Engineer: What surface does this antibody Fv cover on its target, a bacterial DUF4440 domain-containing protein?
The target sequence is MSTKHHTEKLNPDLDPGLLKAHKAYEAAINSNDTEQVMAMYDKDAEILQPDGPIVTGLDNIRQWVADYFGAYHTHWTKIPTKNFVFGDFGFDEGIDTAVDTPRDGGKPIHWDCKGILVYKRQENGEWRIFRDIWNNTTPPKEGD
The starting Fv is VH: EVQLQQSGPELVKPGASVKISCKASGYISKFEISNWMKQSPEKSLEWIGEIHLFFRRRTDNQKFKAKATLTVDKSSSTAYMQLKSLTSEDSAVYYCARTSRNYWGQGTSVTVSS VL: DIVLTQSPASLAVSLGQRATISCRASESLQYEDITVLQWYQQKPGQPPKVLIYAASKLASGVPARFSGSGSGTDFSLNIHPVEEDDIAMYFCQQLYSDDQTFGGGTKLEIK

In silico complex, binder last:
């Protein structure tokens, strides 16, 4: 799976508003700042994580995000591949890679993933995350 | 803050098995990795292995692969280490620790005597 | 296995002076852009406590008088100024290999 972000041409049919939201979410995650990530979510957002229960409610999502950043310093590369808008919802399919560096000084863990982000249009026209679902393309490589 | 509570001391005979538990006294993230260490009476620390709570993956020190089995109970956020076929060489204090390694259990003394 | 050799085995230092503890690895501990070496303090009757991770980064709540340095195979823990509370055993640990190992330890005492 290619994770080259900067040098690859993005699909020219990608909706510009969803692309902007995609980049903002990637940047928020890469800030490793819980509050920056929380600002990206719709009030009714859910996280559909691999190998775990759905995370429902902003308080629970905040705890999940805080736990993740508490355990790792993370870097994600999120490449949108297809998107479209239907009414007040946007659908944003992508492929991702990530490197999670344990804060206890252990070796980094590499992830390859794919998923869909569903955005909900806000009254001010901004897109916020309504659903985030992903799963591994391959098992995590570090520690195998 | 967060405290890891290990099960109590074990006095056992050669050939027996013991299972040491390690439970957090409060909430602990499923993203954490549970590590296990052996400290022999003469001071040496040895890493036994790790198990990821969320992914349930194990990485075992080859030296301990036949001796120790690491498991996790996700519903109680409790990690376990089972030591089997015990000999006097297994007498030590055993510690669990979480990913940050700022949170260690109090240690579990295992004494193997005939 | 990666062997970690600590020196000295025992060190006596006057209050307010500098203590330096060495850890030498049999192989490089550099993994990508990170050096996977940690330092621990263990006071009598207590579990170990992490002081330094990634060779040089202070763990949360650790005073700035502790510092770590080094790269590749040669590492040092420095304590300056030494205080009475620093009487303990100190260990290095490598997390580079799947068979993680500890150094043999260094006992710090006050003269």
């Amino acid at each position: 799976m290619s994770t080259k972000h900067h040098t690859e041409k993005l699909n020219p049919d990608l909706d510009p508003g969803l692309l902007k939201a995609h980049k903002a979410y990637e940047a928020a995650i890469n800030s490793n700042d819980t509050e920056q990530v929380m600002a990206m979510y719709d009030k009714d957002a859910e996280i559909l994580q691999p190998d775990g229960p759905i995370v429902t409610g902003l308080d629970n999502i905040r705890q999940w995000v805080a736990d993740y950043f508490g355990a790792y310093h993370t870097h994600w590369t999120k490449i949108p591949t297809k998107n479209f808008v239907f009414g007040d919802f946007g659908f944003d399919e992508g492929i991702d890679t990530a490197v999670d560096t344990p804060r206890d000084g252990g070796k980094p863990i590499h992830w390859d993933c794919k998923g869909i982000l569903v955005y909900k249009r806000q009254e001010n026209g901004e897109w916020r995350i309504f659903r985030d679902i992903w799963n591994n393309t391959t098992p995590p490589k570090e520690g195998d | 803050e967060v405290q890891l509570q290990q099960s109590g001391p074990e006095l056992v005979k050669p050939g027996a098995s013991v299972k040491i538990s390690c439970k957090a006294s409060g909430y602990i993230s499923k993203f954490e990795i549970s590590n296990w260490m052996k400290q022999s009476p003469e001071k040496s620390l040895e890493w036994i292995g790790e198990i990821h709570l969320f992914f349930r993956r194990r990485t075992d020190n080859q030296k301990f692969k036949a001796k120790a089995t690491l498991t996790v109970d996700k519903s109680s956020s409790t990690a376990y280490m089972q030591l089997k076929s015990l000999t006097s060489e297994d007498s030590a204090v055993y510690y669990c620790a979480r990913t940050s390694r700022n949170y260690w259990g109090q240690g579990t003394s295992v004494t193997v005597s005939s | 296995d990666i062997v970690l050799t600590q020196s000295p085995a025992s060190l006596a230092v006057s209050l307010g002076q500098r203590a330096t503890i060495s850890c030498r690895a049999s192989e490089s501990l550099q993994y990508e852009d990170i050096t996977v070496l940690q330092w621990y303090q263990q006071k009598p009757g207590q579990p170990p406590k992490v002081l330094i991770y990634a060779a040089s980064k202070l763990a949360s709540g650790v005073p700035a008088r502790f510092s770590g340095s080094g790269s590749g195979t040669d590492f040092s823990l420095n304590i300056h100024p030494v205080e009475e509370d620093d009487i303990a055993m100190y260990f290095c640990q490598q997390l580079y290999s799947d068979d993680q190992t500890f150094g043999g330890g260094t006992k710090l005492e006050i003269k």

Analyst: The heavy chain covers a helical patch around target Trp64, Asp67 and Tyr68, plus nearby Gln49 and Trp111. The light chain lies mainly along the target's Gly105 to Pro108 loop. Numbering is sequential along each chain. All structures and binding changes here are computed predictions, not laboratory measurements.

Engineer: What happens with heavy Phe31→Val and light Tyr53→Gln?

Analyst: This candidate scores below the starting design, which remains the current lead. Phe31, in CDR-H1, rests against target Trp64, Asp67 and Tyr68, its backbone hydrogen-bonding to Tyr72. Framework Tyr53 meets target Gly105. Removing both rings may cost packing, but the new complex is too uncertain to show how.

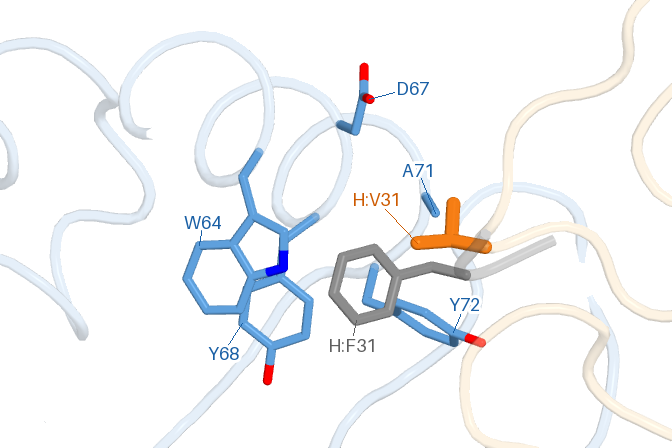
Heavy Phe31→Val near target Trp64, Tyr68 and Tyr72, with the old side chain gray, the new one orange and target residues blue. Here and below, any dashes link polar atoms that lie close in one sampled model; the text counts only contacts that most of the models share.

Engineer: And heavy Phe54→Thr?

Analyst: Predicted affinity is about unchanged, so the current lead stays. This CDR-H2 position loses its contact with target Gln49, and light Leu95 leaves target Gly106. Possibly compensating, heavy Phe55 reaches target Gly52 and light Asp98 gains a salt bridge to target Lys141.

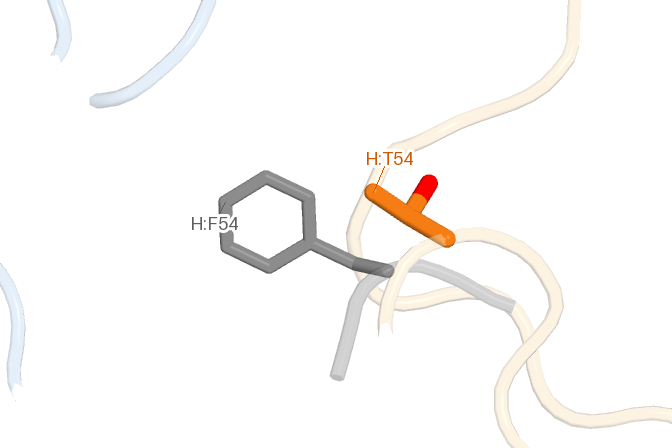
Heavy Phe54→Thr, with the old binder laid onto the new pose and no target residue close enough to draw.

Engineer: What about heavy Phe31→Tyr with light Asp98→Glu?

Analyst: The calculation disfavors the pair. Tyrosine adds a hydroxyl at the helical patch, while glutamate lengthens the CDR-L3 side chain that forms a salt bridge with target Lys107. Either might upset a close fit, though no reliable arrangement emerges to check.

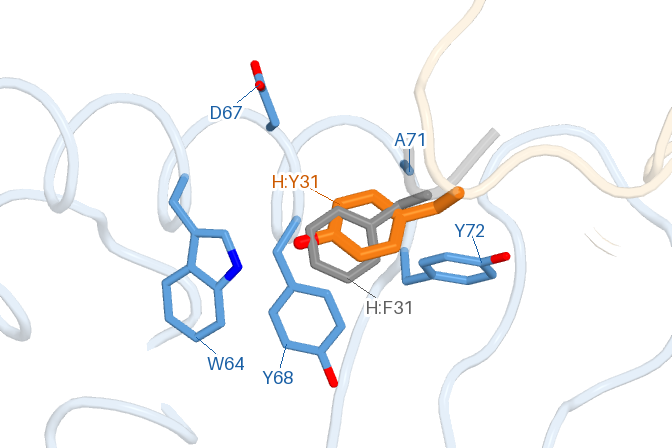
Heavy Phe31→Tyr beside target Trp64, Asp67, Tyr68 and Tyr72.

Engineer: How do heavy Phe54→Ile and light Tyr31→Glu fare?

Analyst: The modelled interaction gets weaker. Phe54 meets target Gln49, and light Tyr31, in CDR-L1, lies against target Lys107 and Pro108. Since threonine is tolerated at heavy 54, losing the tyrosine's flat surface is a plausible cause, but the new placement is uncertain and neither substitution is isolated.

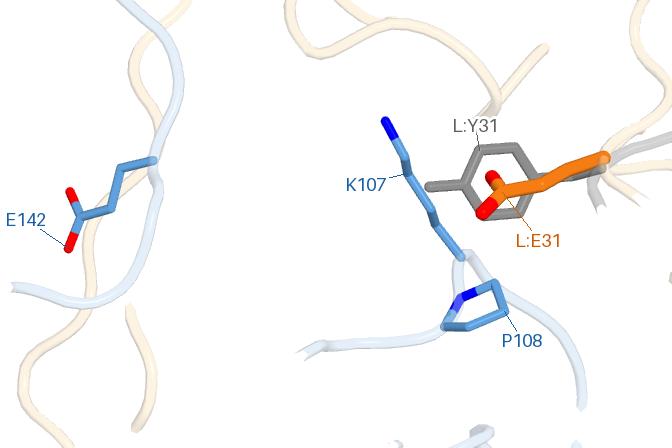
Light Tyr31→Glu near target Lys107, Pro108 and Glu142.

Engineer: Suppose we combine heavy Phe55→Gly and light Leu95→Phe.

Analyst: That scores level with the current lead and is not kept. Glycine gives up CDR-H2's ring contact with target Trp111, while light 95 trades packing against target Gly106 for a glancing touch on Lys107. Neither original contact seems essential here.

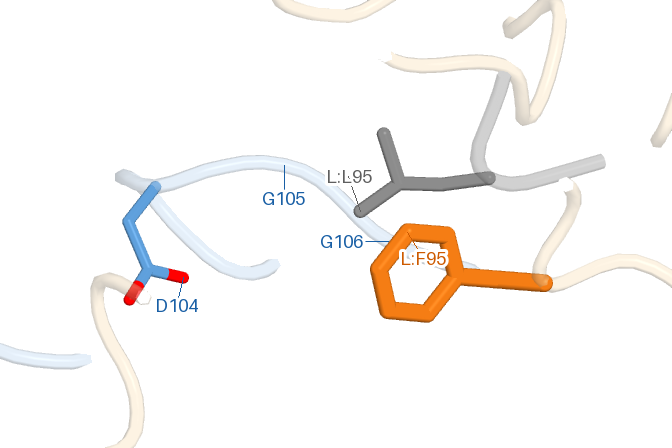
Light Leu95→Phe beside target Asp104, Gly105 and Gly106.

Engineer: What comes of heavy Phe31→Asp with light Tyr53→Phe?

Analyst: Predicted affinity falls. Aspartate would put a negative charge among the target's aromatic rings and near its Asp67, seemingly a bigger disturbance than removing a hydroxyl near target Gly105. That is inference, as the binder has no dependable placement.

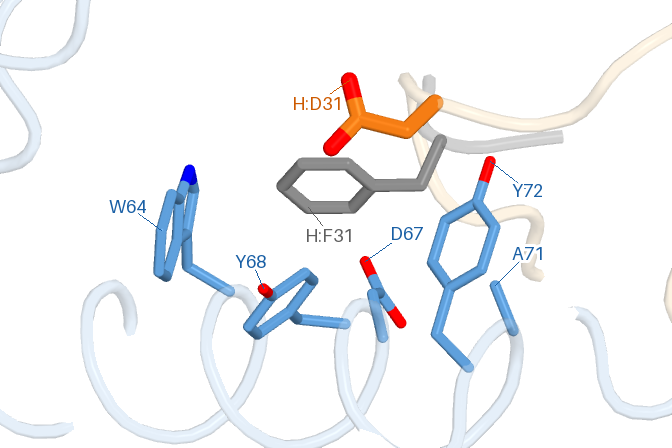
Heavy Phe31→Asp laid onto the earlier pose, near target Trp64, Asp67 and Tyr68.

Engineer: And heavy Phe31→Ile with heavy Phe55→Trp?

Analyst: The predicted effect is negative. Isoleucine is hydrophobic but lacks a flat face for the helical patch, and tryptophan adds bulk beside target Trp111. The structure is too doubtful to apportion the loss.

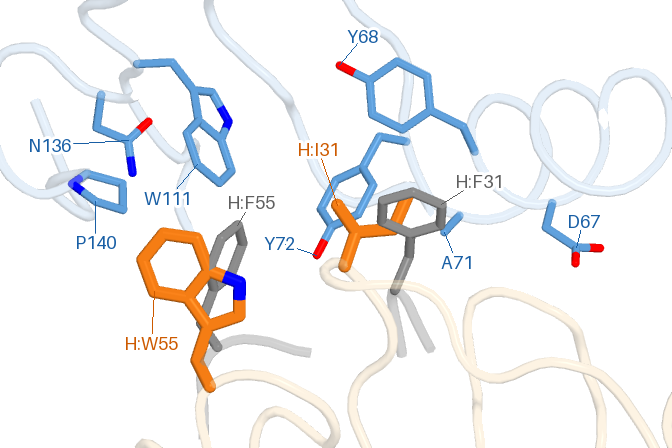
Heavy Phe31→Ile and Phe55→Trp, with target residues including Tyr68, Tyr72 and Trp111.

Engineer: What does heavy Phe54→Thr do alongside light Ile34→Asn?

Analyst: The modelled interaction holds about steady, and the current lead stands. Thr54 only grazes target Gln49 and Asp51. In CDR-L1, isoleucine's packing against target Pro108 becomes a faint contact with Thr101 and Pro108. Light Leu95 again leaves target Gly106, while heavy Phe55 gains target Pro50, perhaps offsetting the losses.

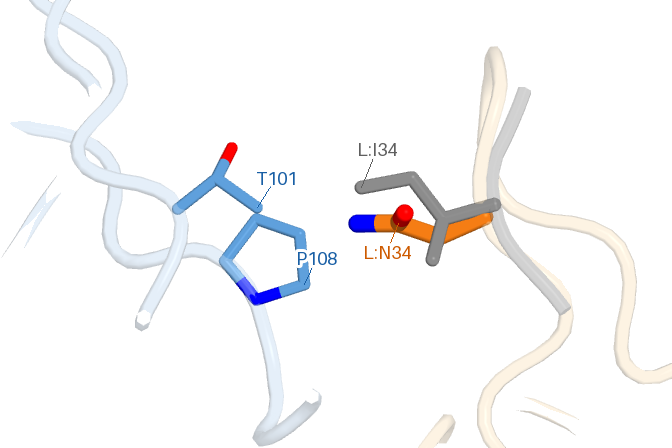
Light Ile34→Asn beside target Thr101 and Pro108.

Engineer: How about heavy Phe31→Gln alone?

Analyst: It scores below the current lead, and this time the loss belongs to one position. The new contacts cannot be trusted, but every candidate replacing this phenylalanine does worse. That suggests target Trp64 and Tyr68 suit a flat, wholly nonpolar ring.

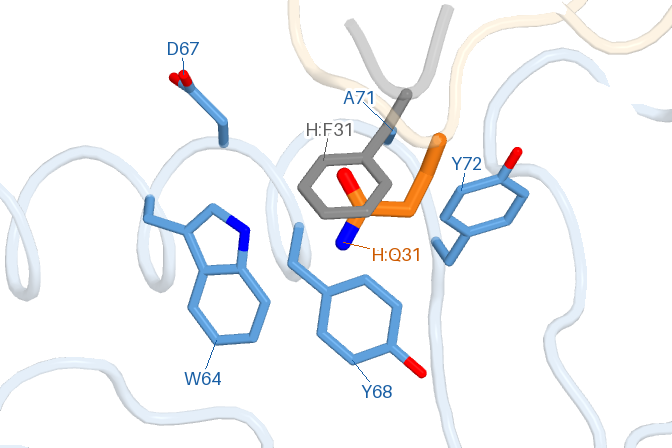
Heavy Phe31→Gln near target Trp64, Asp67, Tyr68 and Tyr72.

Engineer: And heavy Phe31→Pro with heavy Ser100→Ala?

Analyst: These are disfavored by the calculation. Proline removes the ring and constrains a backbone that hydrogen-bonds to target Tyr72. Ser100, in CDR-H3, only brushes target Asp104, so position 31 is the likelier cause, although the resulting geometry is unclear.

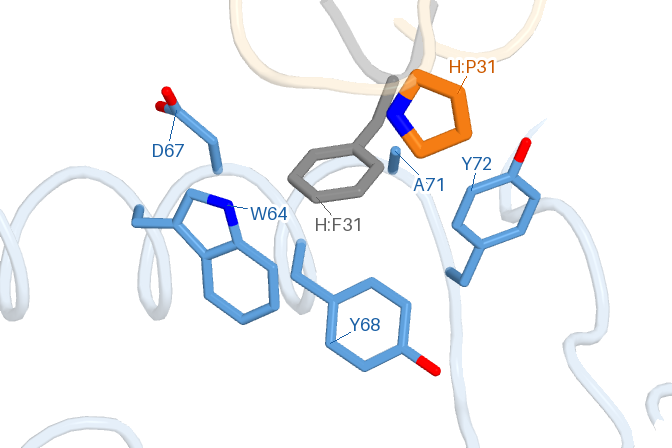
Heavy Phe31→Pro laid onto the earlier pose, near target Trp64, Tyr68 and Tyr72.

Engineer: What about heavy Ser29→Asn with light Ile34→Leu?

Analyst: Predicted affinity rises, and this becomes the current lead. Asn29, in CDR-H1, keeps serine's contact with target Asp67 and adds a hydrogen bond to its backbone. Leu34 lies against target Pro108 as isoleucine does. The longer amide's extra bond may explain the gain, but the substitutions are not separated.

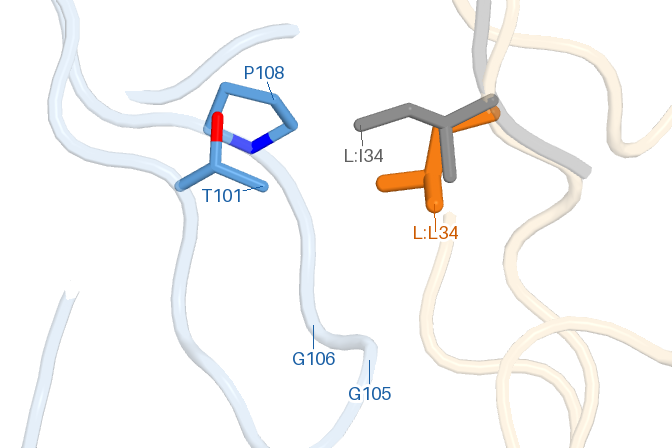
Light Ile34→Leu near target Thr101, Gly105, Gly106 and Pro108.

Engineer: From there, what does light Val36→Leu do?

Analyst: The modelled interaction gets much stronger, making this the current lead. Valine in CDR-L1 touches target Gly106, whereas the longer leucine reaches Pro108, whose ring probably offers a better hydrophobic partner. Elsewhere, heavy Phe55 gains contact with target Trp111 and heavy Tyr27 loses contact with target Gln63.

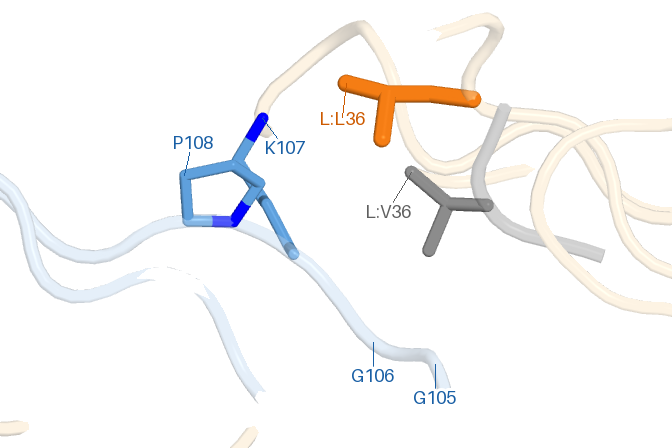
Light Val36→Leu beside target Gly105, Gly106, Lys107 and Pro108.

Engineer: And light Ser97→Tyr with light Asp98→Tyr?

Analyst: The predicted effect is strongly negative. Position 97 only skims target Lys107 with either side chain, while position 98 swaps its salt bridge to that lysine for a marginal contact. Losing the charge pair is the likely cost, though two bulky rings may also strain CDR-L3.

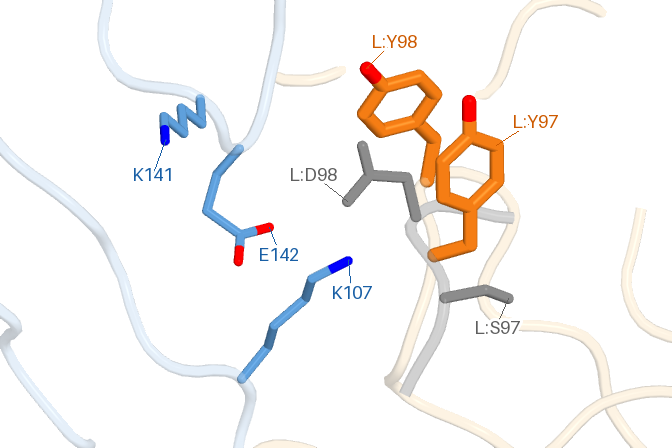
Light Ser97→Tyr and Asp98→Tyr near target Lys107, Lys141 and Glu142.

Engineer: How do heavy Ile33→Phe and light Glu32→His compare?

Analyst: They score above the current lead, and both carry forward. Heavy 33, in CDR-H1, meets target Ile109 before and after, perhaps covering it better with a ring. Light Glu32 by now just brushes target Met1, and histidine finds no consistent partner. The contacts don't settle which substitution helps.

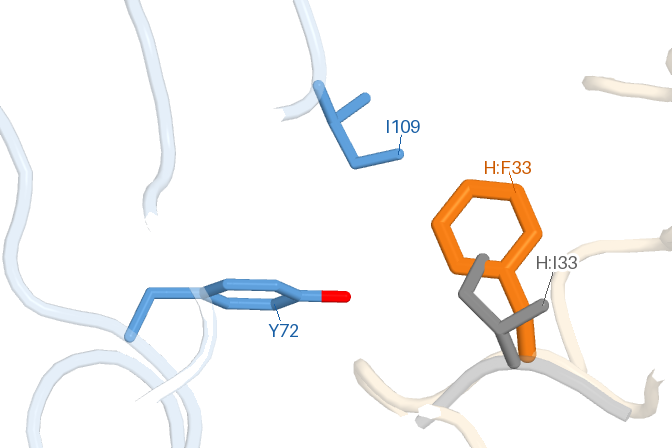
Heavy Ile33→Phe beside target Tyr72 and Ile109.

Engineer: What happens with heavy Phe54→Leu?

Analyst: Predicted affinity falls. In the current lead, Phe54 spans target Gln49, Asp51 and Gly52, but leucine keeps only Gln49. Heavy Lys30 loses its hydrogen bond to target Gln49, and heavy Arg56 and Lys74 lose theirs to Asp51. Gains by heavy Tyr27 at target Gln63 and Asp67, and by light Leu34 at target Pro108, don't compensate. Threonine's earlier tolerance suggests the ring matters more once it covers this wider stretch.

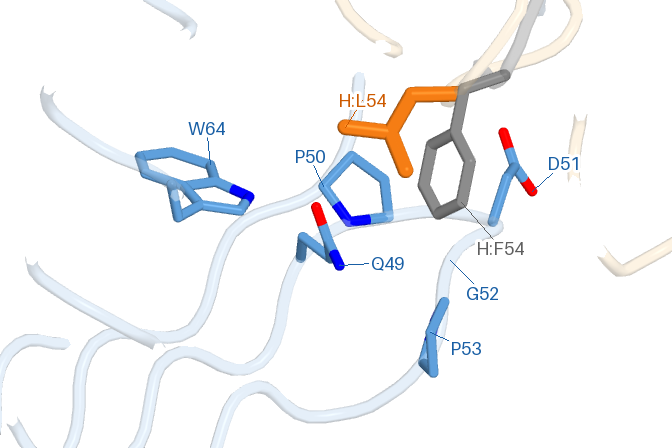
Heavy Phe54→Leu near target Gln49, Pro50, Asp51 and Gly52.

Engineer: And heavy Phe55→Asp with light Tyr53→Asp?

Analyst: This scores far below the current lead. Phe55 sits against target Pro50 and Trp111, and Tyr53 against target Asp104 and Gly105. The new arrangement is unreliable, but charge beside nonpolar rings and repulsion from Asp104 are plausible costs. Glycine's earlier tolerance at heavy 55 cautions against blaming that ring's loss alone.

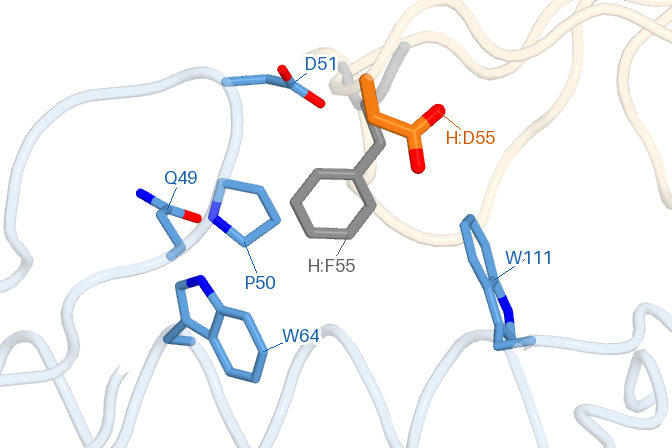
Heavy Phe55→Asp laid onto the earlier pose, near target Pro50, Asp51 and Trp111.

Engineer: What about heavy Arg57→Lys with light Leu34→Phe?

Analyst: The calculation strongly disfavors them. Arg57, in CDR-H2, hydrogen-bonds to the backbone of target His110 and lies against Trp111; lysine holds neither contact. Heavy Phe54 also loses target Asp51 and Gly52, and heavy Arg56 loses its backbone bond to Asp51. Light Phe34 firms up leucine's faint contacts with target Thr101 and Pro108, so the loss probably stems from removing arginine's flat, hydrogen-bonding guanidinium group.

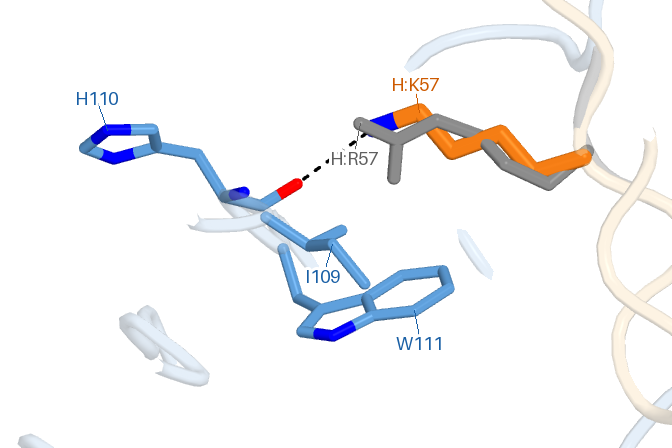
Heavy Arg57→Lys beside target Ile109, His110 and Trp111.

Engineer: Which design comes out best overall?

Analyst: The one carrying heavy Ser29→Asn and Ile33→Phe with light Glu32→His, Ile34→Leu and Val36→Leu. It scores far above the start, with a confidently predicted interface.
Its sequence is VH: EVQLQQSGPELVKPGASVKISCKASGYINKFEFSNWMKQSPEKSLEWIGEIHLFFRRRTDNQKFKAKATLTVDKSSSTAYMQLKSLTSEDSAVYYCARTSRNYWGQGTSVTVSS VL: DIVLTQSPASLAVSLGQRATISCRASESLQYHDLTLLQWYQQKPGQPPKVLIYAASKLASGVPARFSGSGSGTDFSLNIHPVEEDDIAMYFCQQLYSDDQTFGGGTKLEIK

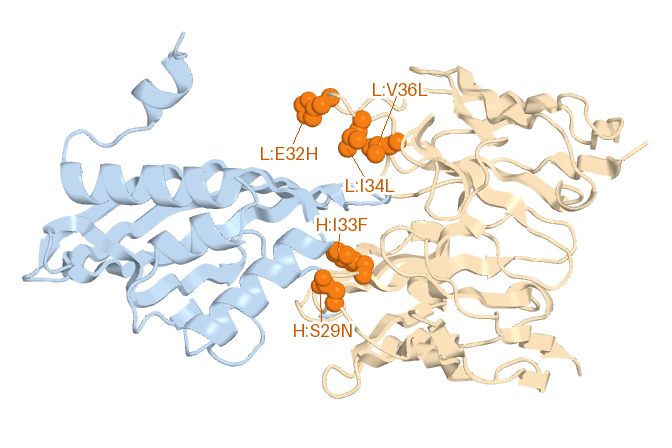
The whole final complex, with the target pale blue, the binder pale orange and side chains that differ from the start as orange spheres.

Engineer: So what does this target want from a binder?

Analyst: The predictions favor phenylalanine at heavy 31 against the target's aromatic helical patch, and leucine at light 36 reaching target Pro108. In the final setting they also favor heavy Phe54 across target Gln49, Asp51 and Gly52. Each has support from a single substitution.

Paired substitutions point, less firmly, to heavy Asn29 bonding to target Asp67, heavy Phe33 on target Ile109, heavy Arg57 at target His110 and Trp111, light Tyr31 on target Pro108, and light Asp98 opposite target Lys107. The calculations argue against replacing heavy Phe31, trading that arginine or aspartate away, or putting acidic side chains where the binder's rings meet the target.